# Side-chain recognition between a nanobody and Gp62

A protein surface that mixes charged, polar and nonpolar groups poses a problem of compensation. A binder must displace water from it and repay that cost with well-fitted hydrocarbon, hydrogen bonds and paired charges, all without straining its own loops. Here the surface belonged to Gp62, and the binder was a nanobody (VHH) of 121 residues with three binding loops, CDR1, CDR2 and CDR3.

Target sequence: MVYRSRMNTPSQLSPFETLCLAVSLCDSQADFARRVGVSPQAASNWIKRDRRAPIEACPFVERAVDDPRVVCETLRPDYQGWVVLRQLMLRGDESLREQKELAG

Starting nanobody: ELQLVESGGGLVQAGGSLTVSCAASGSTSGILAMGWSRQAPGKERELVAEIMINGVTDYADTVKGRFTISRDNAKNTLYLQMNSLKPEDTAMYYCAAKKVLAGSALYDYYWGQGTQVTVSG

Structure prediction before any mutation:
Amino acid sequence: MVYRSRMNTPSQLSPFETLCLAVSLCDSQADFARRVGVSPQAASNWIKRDRRAPIEACPFVERAVDDPRVVCETLRPDYQGWVVLRQLMLRGDESLREQKELAG
Amino acid sequence: ELQLVESGGGLVQAGGSLTVSCAASGSTSGILAMGWSRQAPGKERELVAEIMINGVTDYADTVKGRFTISRDNAKNTLYLQMNSLKPEDTAMYYCAAKKVLAGSALYDYYWGQGTQVTVSG
Repeated sequence: MVYRSRMNTPSQLSPFETLCLAVSLCDSQADFARRVGVSPQAASNWIKRDRRAPIEACPFVERAVDDPRVVCETLRPDYQGWVVLRQLMLRGDESLREQKELAG
Repeated sequence: ELQLVESGGGLVQAGGSLTVSCAASGSTSGILAMGWSRQAPGKERELVAEIMINGVTDYADTVKGRFTISRDNAKNTLYLQMNSLKPEDTAMYYCAAKKVLAGSALYDYYWGQGTQVTVSG
């Protein structure tokens, strides 16, 4: 039967699934909280109550876990600003390089 | 390849209890979540319970307080303890796994063949 093929169009991880994956990549939930720079209570609230990381924490989670599956865009795909944020970071880097070149 | 084999289904009287099991074998790495879904005749398949890789569980409203999902990582076996069974719980129960595709934030579902649970009375 074709159960696997009907169900196996790849699907995106949900914010909750991505958060659970992020925690699993750390030694413990406490270790996850420490790497991200939040209290154990905040991390617990994200998992048990909110079922997602807050938007402002996503860059820190991404950096702390350093895994291509756990990025701002997968942690909070509902936030439309990631494209702009990534572009602003690129323009900021280009501006900084251009300022250094003009000064030199 | 990941394989899922359910067992433990059967006939049970209303108010009774039953445990169904799902043995996972083969390529078991990358499993983010495992769970149970059910499908009764003439109805769509519905998620019953899910357990995430970090141990967090979730349940359909219709089974909360009556069903308990658990996983034995040493045996690669998923369990569903079903208590206070009702005729409405009669369905084919399917084990499912969400396996993350290597190097991506995408996943596929893998399904077992199912085990029949019939609640009479």

All structures and binding effects described here came from computation rather than measurement. Residues are numbered sequentially along each chain, not by an antibody convention. Each variant was made from, and compared with, the best design up to that point, called the reference.

## N54W+K98H

The first variant put tryptophan in place of N54 in CDR2 and histidine in place of K98 in CDR3. The starting nanobody could not be placed reliably on Gp62, so neither old residue had assignable partners. Following N54W+K98H, the complex showed impaired predicted binding. The variant's placement was also uncertain, leaving no structural explanation.

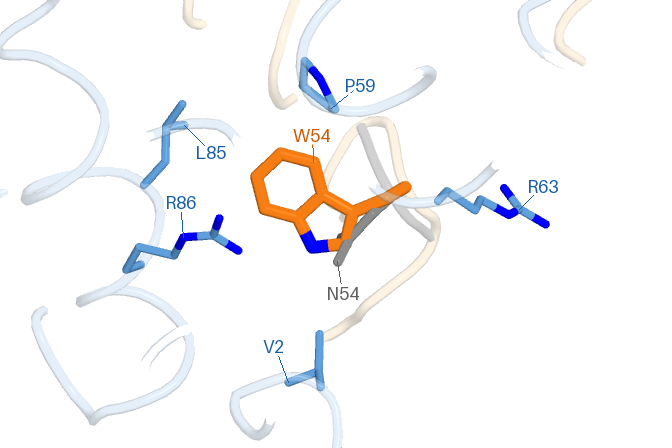
N54W is shown near target V2, P59, R63, L85 and R86, with the old binder laid onto the new pose, the old side chain gray, the new one orange and target residues blue. In every panel, a dashed line is a polar contact in that particular model; the text follows the consensus of the predictions, so the two can differ.

## N54K+Y107G

Lysine brought a positive charge to position 54, while glycine removed the ring of Y107 in CDR3, whose contacts were likewise unknown. For N54K+Y107G, predicted binding to the target was lower. No dependable arrangement emerged to account for the decline.

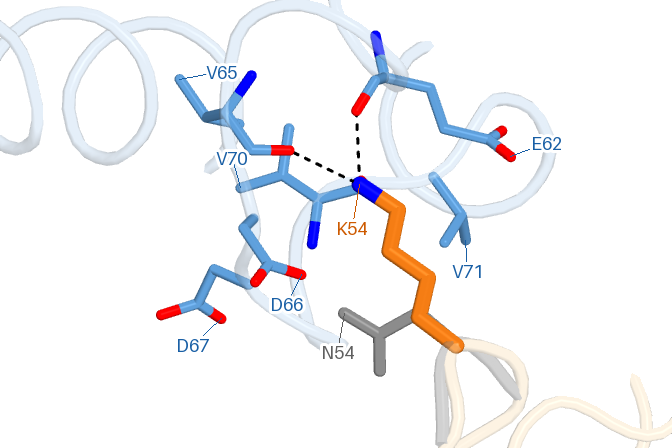
N54K is shown near target E62, V65, D66, D67, V70 and V71, with the old binder superimposed on the new pose.

## L32W+Y107H

L32 in CDR1 was enlarged to tryptophan and Y107 became histidine, again with no established contacts for either. Computed binding strength for the L32W+Y107H variant seemed lower than for the reference. Its position on the target stayed unresolved, and the starting nanobody was retained.

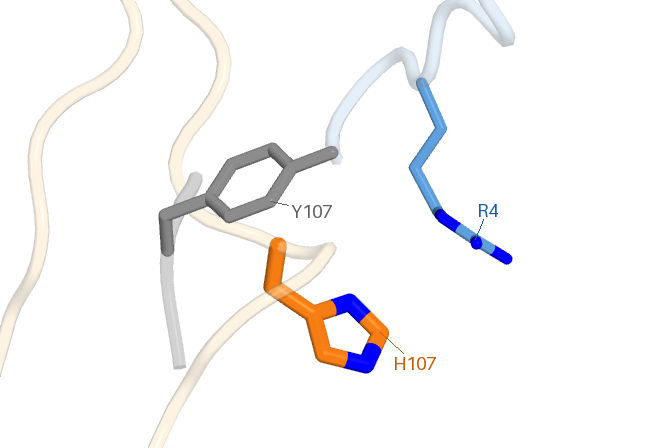
Y107H is shown near target R4, with the old binder overlaid on the new pose.

## N54I

A single replacement exchanged the polar amide of N54, still without defined partners, for the branched hydrocarbon of isoleucine. Following N54I, the complex showed greatly improved predicted binding, and this variant became the reference.

The nanobody now took a well-defined position, with I54 against C20, V23, S24 and I47 on the target's helices. This patch was largely nonpolar. Burying an amide there would sacrifice hydrogen bonds to water for little return, whereas isoleucine probably covered the patch favorably and anchored the loop.

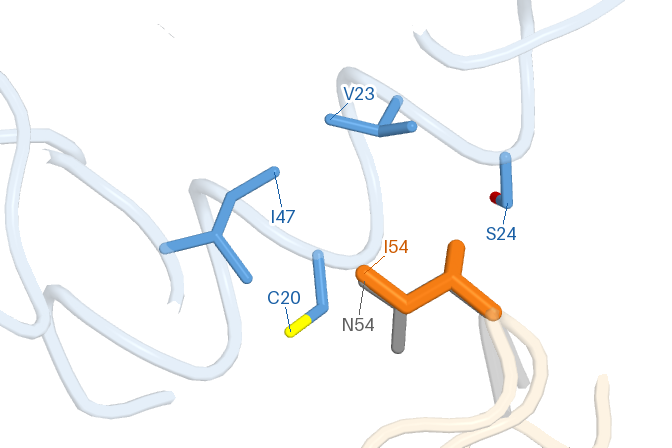
N54I is shown with target C20, V23, S24 and I47.

## V100T+L101P

In CDR3, threonine replaced V100, which lay against target L13. Proline replaced L101, which touched target P10 and hydrogen-bonded through its backbone to target R69. For V100T+L101P, modelled binding was lower.

T100 kept the L13 contact and made hydrogen bonds to R69, but P101 only grazed that arginine and left P10. Binder E1 lost its contact and salt bridge with target R4, and binder L32 left target C20. Proline may have distorted the loop, although threonine's share could not be separated.

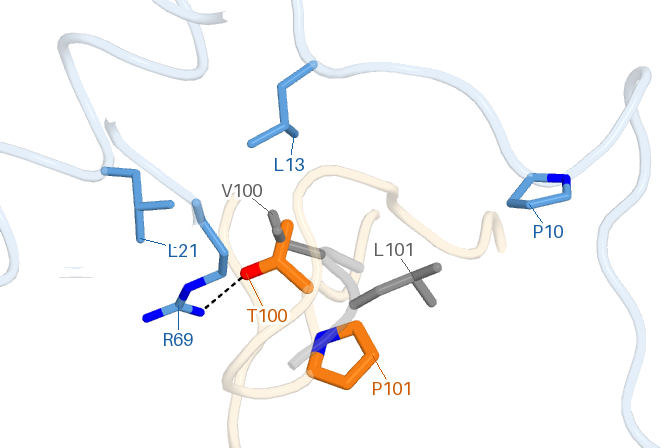
V100T+L101P is shown with target P10, L13, L21 and R69.

## D108K+Y110D

This CDR3 pair reversed the charge of D108, which rested against target R6, and put aspartate in place of Y110, which contacted target R4 and R6 and hydrogen-bonded to the latter. Predicted binding strength for the variant seemed level with the reference, which was kept.

K108 met target P10, while D110 had no persistent partner. Binder E1 disengaged from target R4, and the bond from binder L101 to target R69 disappeared. These interactions apparently contributed little, or their loss was offset.

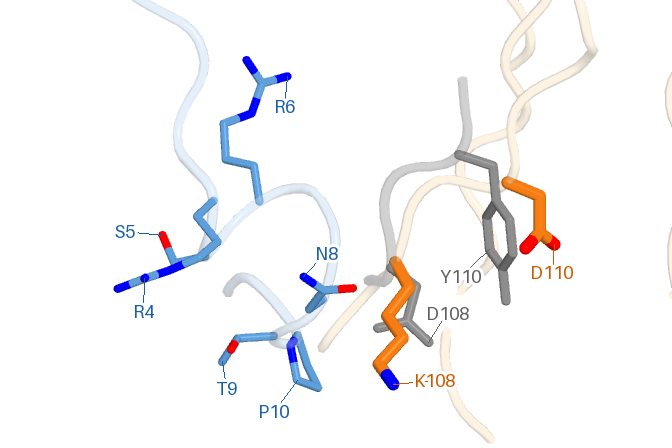
D108K+Y110D is shown with target R4, S5, R6, N8, T9 and P10.

## I54V+A105Q

Valine shortened I54, which covered target C20, V23, S24 and I47. Glutamine lengthened A105 in CDR3, which nestled against target L13, R69 and T74 and made backbone hydrogen bonds to Q12 and L13. Following I54V+A105Q, the complex showed severely impaired binding in the prediction.

V54 no longer reached S24, which binder I53 now touched. Q105 gained a hydrogen bond to the R69 backbone but lost the one to Q12, and binder L101 lost its bond to R69. Looser filling at 54, crowding at 105, or both could have been responsible.

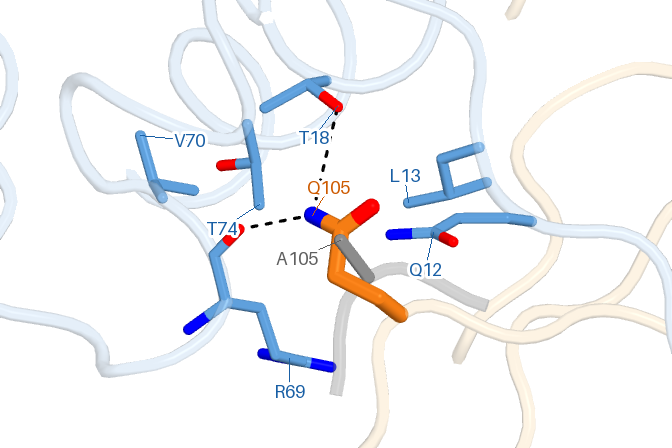
A105Q is shown with target Q12, L13, T18, R69, V70 and T74.

## V100S+Y107F

Serine replaced V100 beside target L13. Phenylalanine removed the hydroxyl of Y107, which lay along target S11, Q12 and L13 and paired its backbone with that of S11. For V100S+Y107F, computed binding was much lower.

S100 traded the L13 contact for a hydrogen bond to target R69. F107 kept the backbone pairing but otherwise touched only L13, and binder L32 withdrew from target E17 and C20. The new polar bond was plausibly poor compensation for the lost packing.

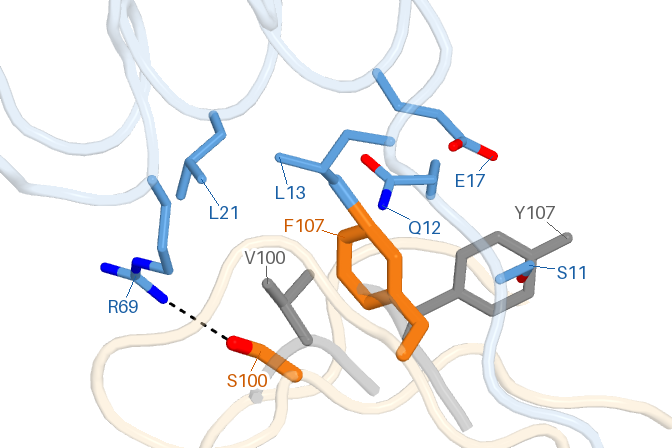
V100S+Y107F is shown with target S11, Q12, L13, E17, L21 and R69.

## V100P+D108G

V100, in contact with target L13, became rigid proline, and D108, next to target R6, became flexible glycine. Binding strength for this variant was predicted to be lower than for the reference.

P100 held no lasting contact, and G108 merely brushed target M7. Although binder L32 reached L13, the backbone hydrogen bonds from binder L101 to target R69 and from binder A105 to target L13 were lost. Both replacements alter backbone preferences, so a change in CDR3 shape was a likely cause.

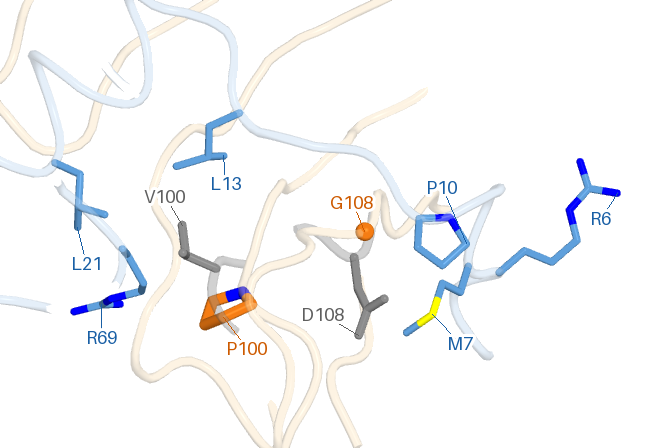
V100P+D108G is shown with target R6, M7, P10, L13, L21 and R69.

## L32F+V100Y

Aromatic rings replaced L32, which touched target E17, C20 and L21, and V100, which touched target L13. Following L32F+V100Y, the modelled complex showed impaired binding.

F32 lay against L13 and E17, leaving C20 and L21, while Y100 hardly reached target R69. Binder I54 and A105 lost contact with target I47 and L13, respectively, and binder L101 lost its bond to R69. The added bulk may have kept neighboring residues from seating.

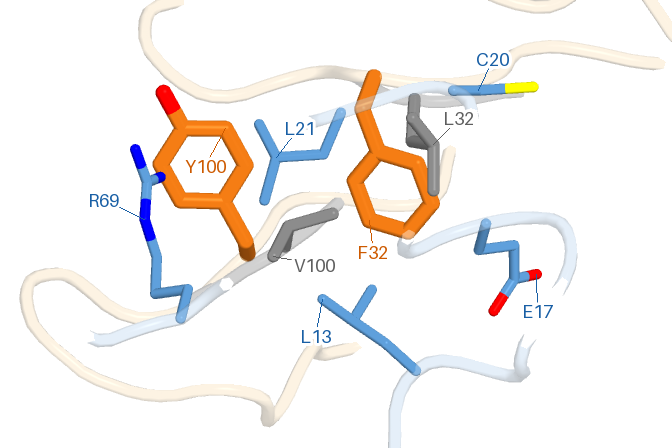
L32F+V100Y is shown with target L13, E17, C20, L21 and R69.

## V56M+A105H

Methionine replaced V56 in CDR2, which leaned on target F16, and histidine replaced A105 amid target L13, R69 and T74. For V56M+A105H, expected binding was far lower.

M56 left F16 for target I47 and K48, while binder I54 lost I47. H105 kept the backbone pairing with L13 and hydrogen-bonded to target T18, but gave up the R69 contact and the bond to target Q12. Both larger residues appeared to find new partners at the expense of the existing fit.

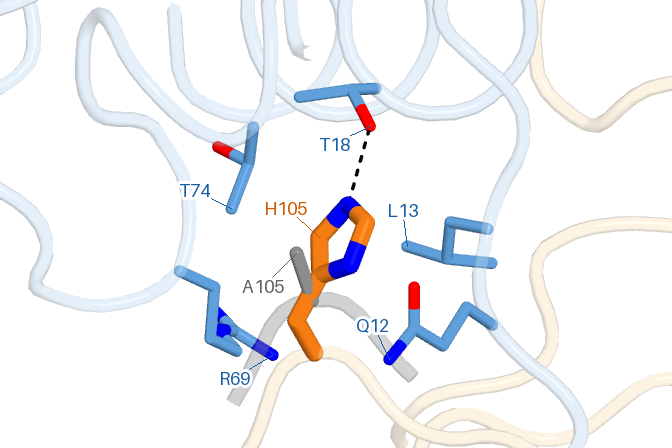
A105H is shown with target Q12, L13, T18, R69 and T74.

## Y107N

Y107, stretched along target S11, Q12 and L13, was replaced by the smaller, polar asparagine. Computed binding strength for the Y107N variant seemed level with the reference, and tyrosine was retained.

N107 preserved the backbone bond with S11 and the contact with L13, and added a hydrogen bond to target E17. Binder V100 reached target L21, and the negative charge of binder E50 no longer sat close to E17. The ring thus seemed dispensable when other interactions made up for it.

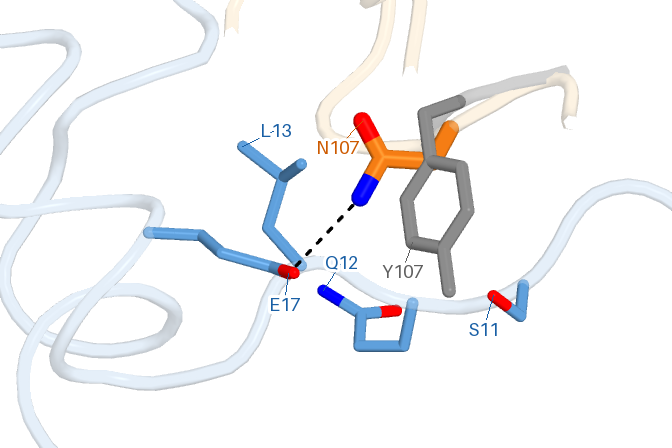
Y107N is shown with target S11, Q12, L13 and E17.

## L101I+Y107F

Isoleucine replaced L101, the partner of target P10 and R69, and phenylalanine replaced Y107 along target S11 to L13. Following L101I+Y107F, predicted binding in the complex was greatly impaired.

F107 kept the contacts of tyrosine, and I101 still touched P10, but its backbone bond to R69 was absent. Binder V100 and A105 both lost their packing against L13. Branching nearer the backbone at 101 may have shifted the loop, though Y107F was never examined alone and could have contributed.

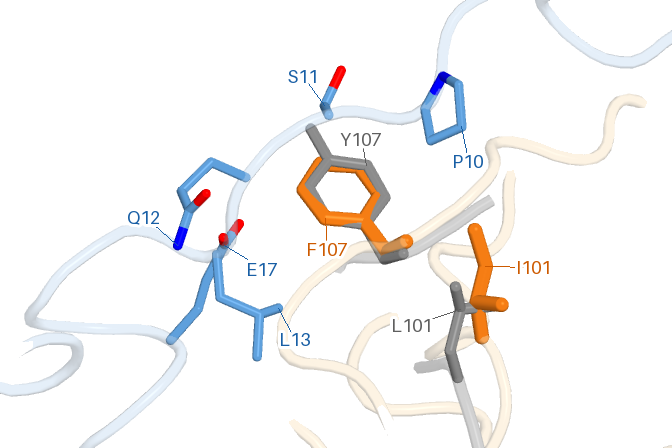
L101I+Y107F is shown with target P10, S11, Q12, L13 and E17.

## I54V+L106Y

I54, on target C20, V23, S24 and I47, was again shortened to valine, and tyrosine replaced L106 in CDR3, which lay over target P10, S11 and Q12. For I54V+L106Y, modelled binding was much lower.

V54 lost S24, while Y106 kept the same neighbors. Binder A105 left target T74 and binder L101 lost its bond to target R69. Gains elsewhere, including a backbone bond between binder W111 and target Y3, apparently did not compensate. Both valine variants fared badly, but each also enlarged a CDR3 residue, so the cause remained ambiguous.

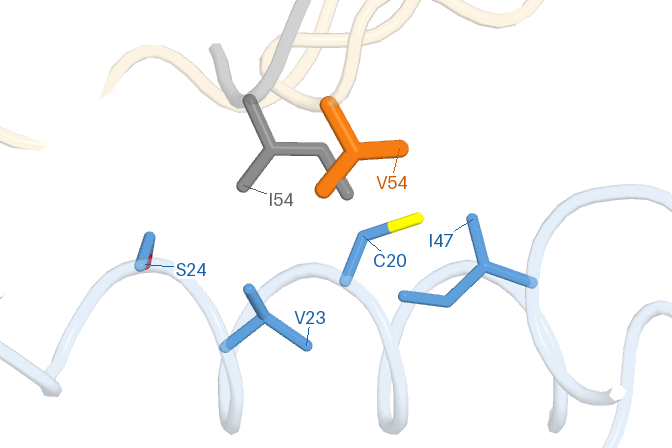
I54V is shown with target C20, V23, S24 and I47.

## S104V+D108N

In CDR3, valine replaced S104, which only skimmed target R69, and asparagine neutralized D108 beside target R6. Predicted binding strength for the S104V+D108N variant seemed higher than for the reference, and both replacements were carried forward.

V104 remained at the fringe of R69, and N108 made only glancing contact with target P10. These contacts did not explain the gain. Altered loop preferences or a smaller cost of shedding water were possible, but neither replacement could be credited alone.

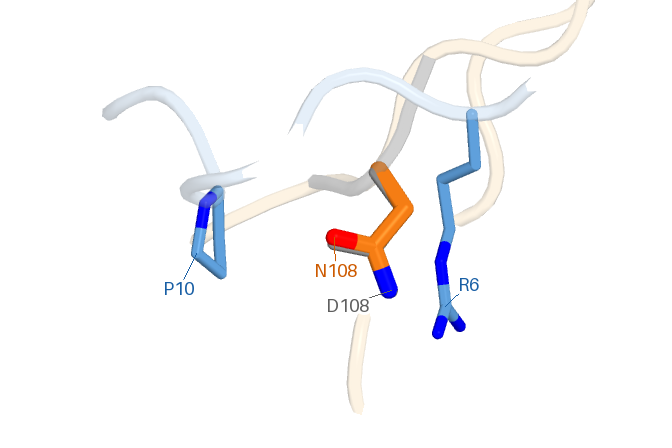
D108N is shown with target R6 and P10.

## A105T+Y107S

In the new reference, threonine replaced A105 against target L13, R69 and T74, and serine replaced Y107 along target S11 to L13. Following A105T+Y107S, the complex showed sharply impaired computed binding.

Both residues kept their backbone pairing and added hydrogen bonds, T105 to target Q12 and S107 to the S11 backbone. Neither rested against L13 any longer, however. Binder V56 lost target F16, binder L106 lost S11, and binder L101 lost its bond to R69. Extra hydrogen bonds again seemed unable to replace close packing.

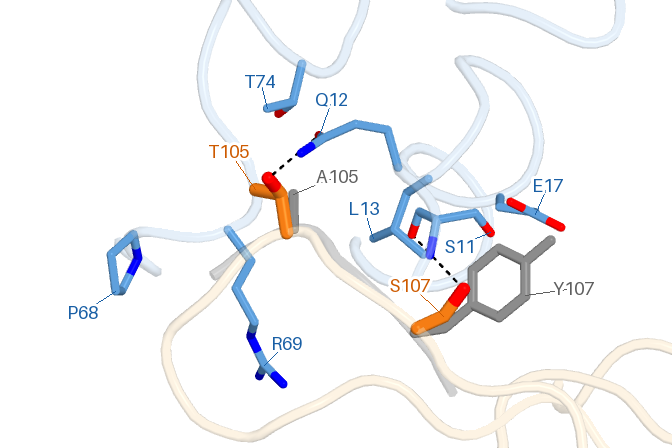
A105T+Y107S is shown with target S11, Q12, L13, E17, P68, R69 and T74.

## Y109T

Threonine replaced Y109, a CDR3 residue that touched target M7. For Y109T, predicted binding was steady, and the reference stayed as it was. T109 made no consistent contact with Gp62, suggesting that the interaction with M7 had added little.

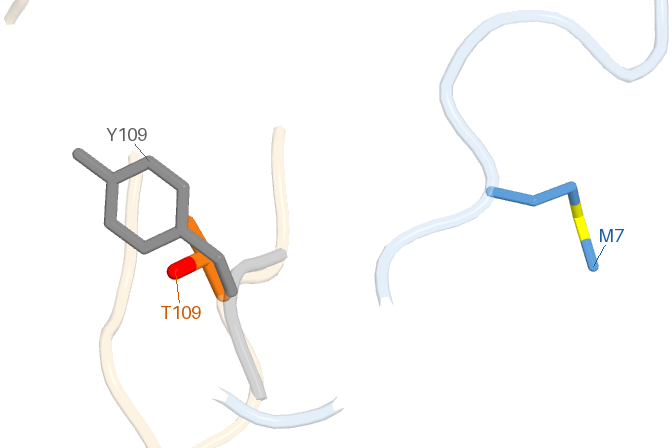
Y109T is shown with target M7.

## I54N+N108D

Starting residues were restored at I54, which covered target C20, V23, S24 and I47, and at N108, which lightly touched target P10. Modelled binding strength for this variant seemed lower than for the reference.

N54 retained only C20, while binder I53 met S24 and D108 met target M7. The retreat from the nonpolar patch agreed with the earlier effect of N54I alone, although the restored charge may also have mattered.

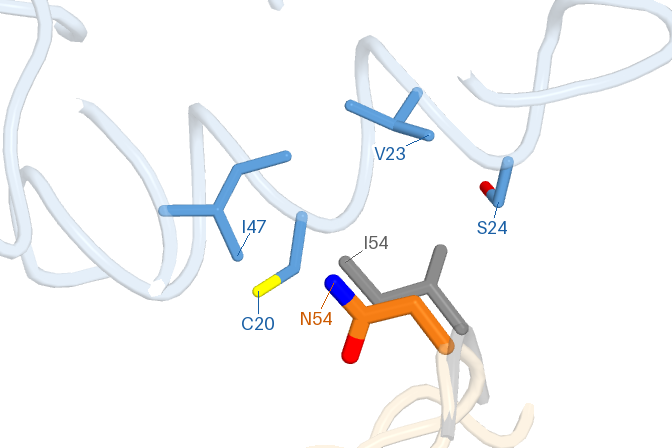
I54N is shown with target C20, V23, S24 and I47.

## N54I+S104V+D108N

The best design overall carried N54I+S104V+D108N. Its predicted binding was far better than that of the start, and its interface was modelled with confidence.

Final nanobody: ELQLVESGGGLVQAGGSLTVSCAASGSTSGILAMGWSRQAPGKERELVAEIMIIGVTDYADTVKGRFTISRDNAKNTLYLQMNSLKPEDTAMYYCAAKKVLAGVALYNYYWGQGTQVTVSG

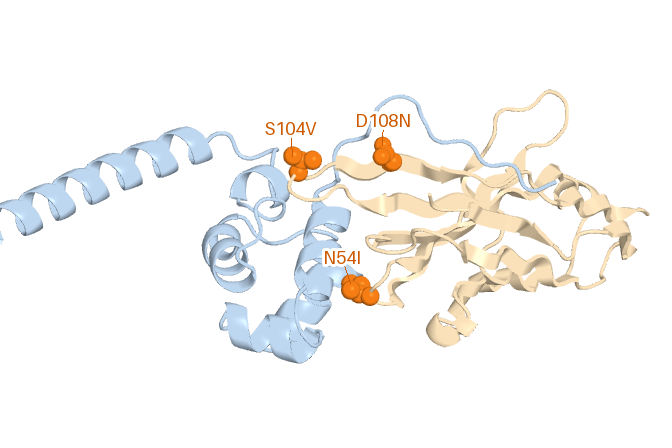
The whole final complex is shown with the target pale blue, the binder pale orange and the side chains that differ from the start as orange spheres.

## What the predictions favored for Gp62

The clearest preference was for isoleucine at binder position 54, covering target C20, V23, S24 and I47. Nonpolar L32, M52 and V56 of the binder extended this cover across target F16, E17, C20 and L21. Binder D58 and K98 formed salt bridges with target R51 and E17, respectively, though their value was never isolated.

In CDR3, the predictions favored a close fit around target P10 to L13 and R69, with compact valine at 100, leucines at 101 and 106, and small alanine at 105. Binder positions 105 and 107 paired with the target backbone, and 107 accepted tyrosine or asparagine. Valine at 104 and neutral asparagine at 108 were favored as a pair, while the rings at 109 and 110 appeared expendable.

The changes to avoid, inferred mostly from paired replacements, were a polar or shorter residue at binder position 54, added bulk at 32, 56, 100, 105 or 106, a hydroxyl at 100, and proline at 100 or 101. Variants with isoleucine at 101, or phenylalanine or serine at 107, also fared poorly. In general, new hydrogen bonds did not rescue predicted binding when the surrounding nonpolar fit was disturbed.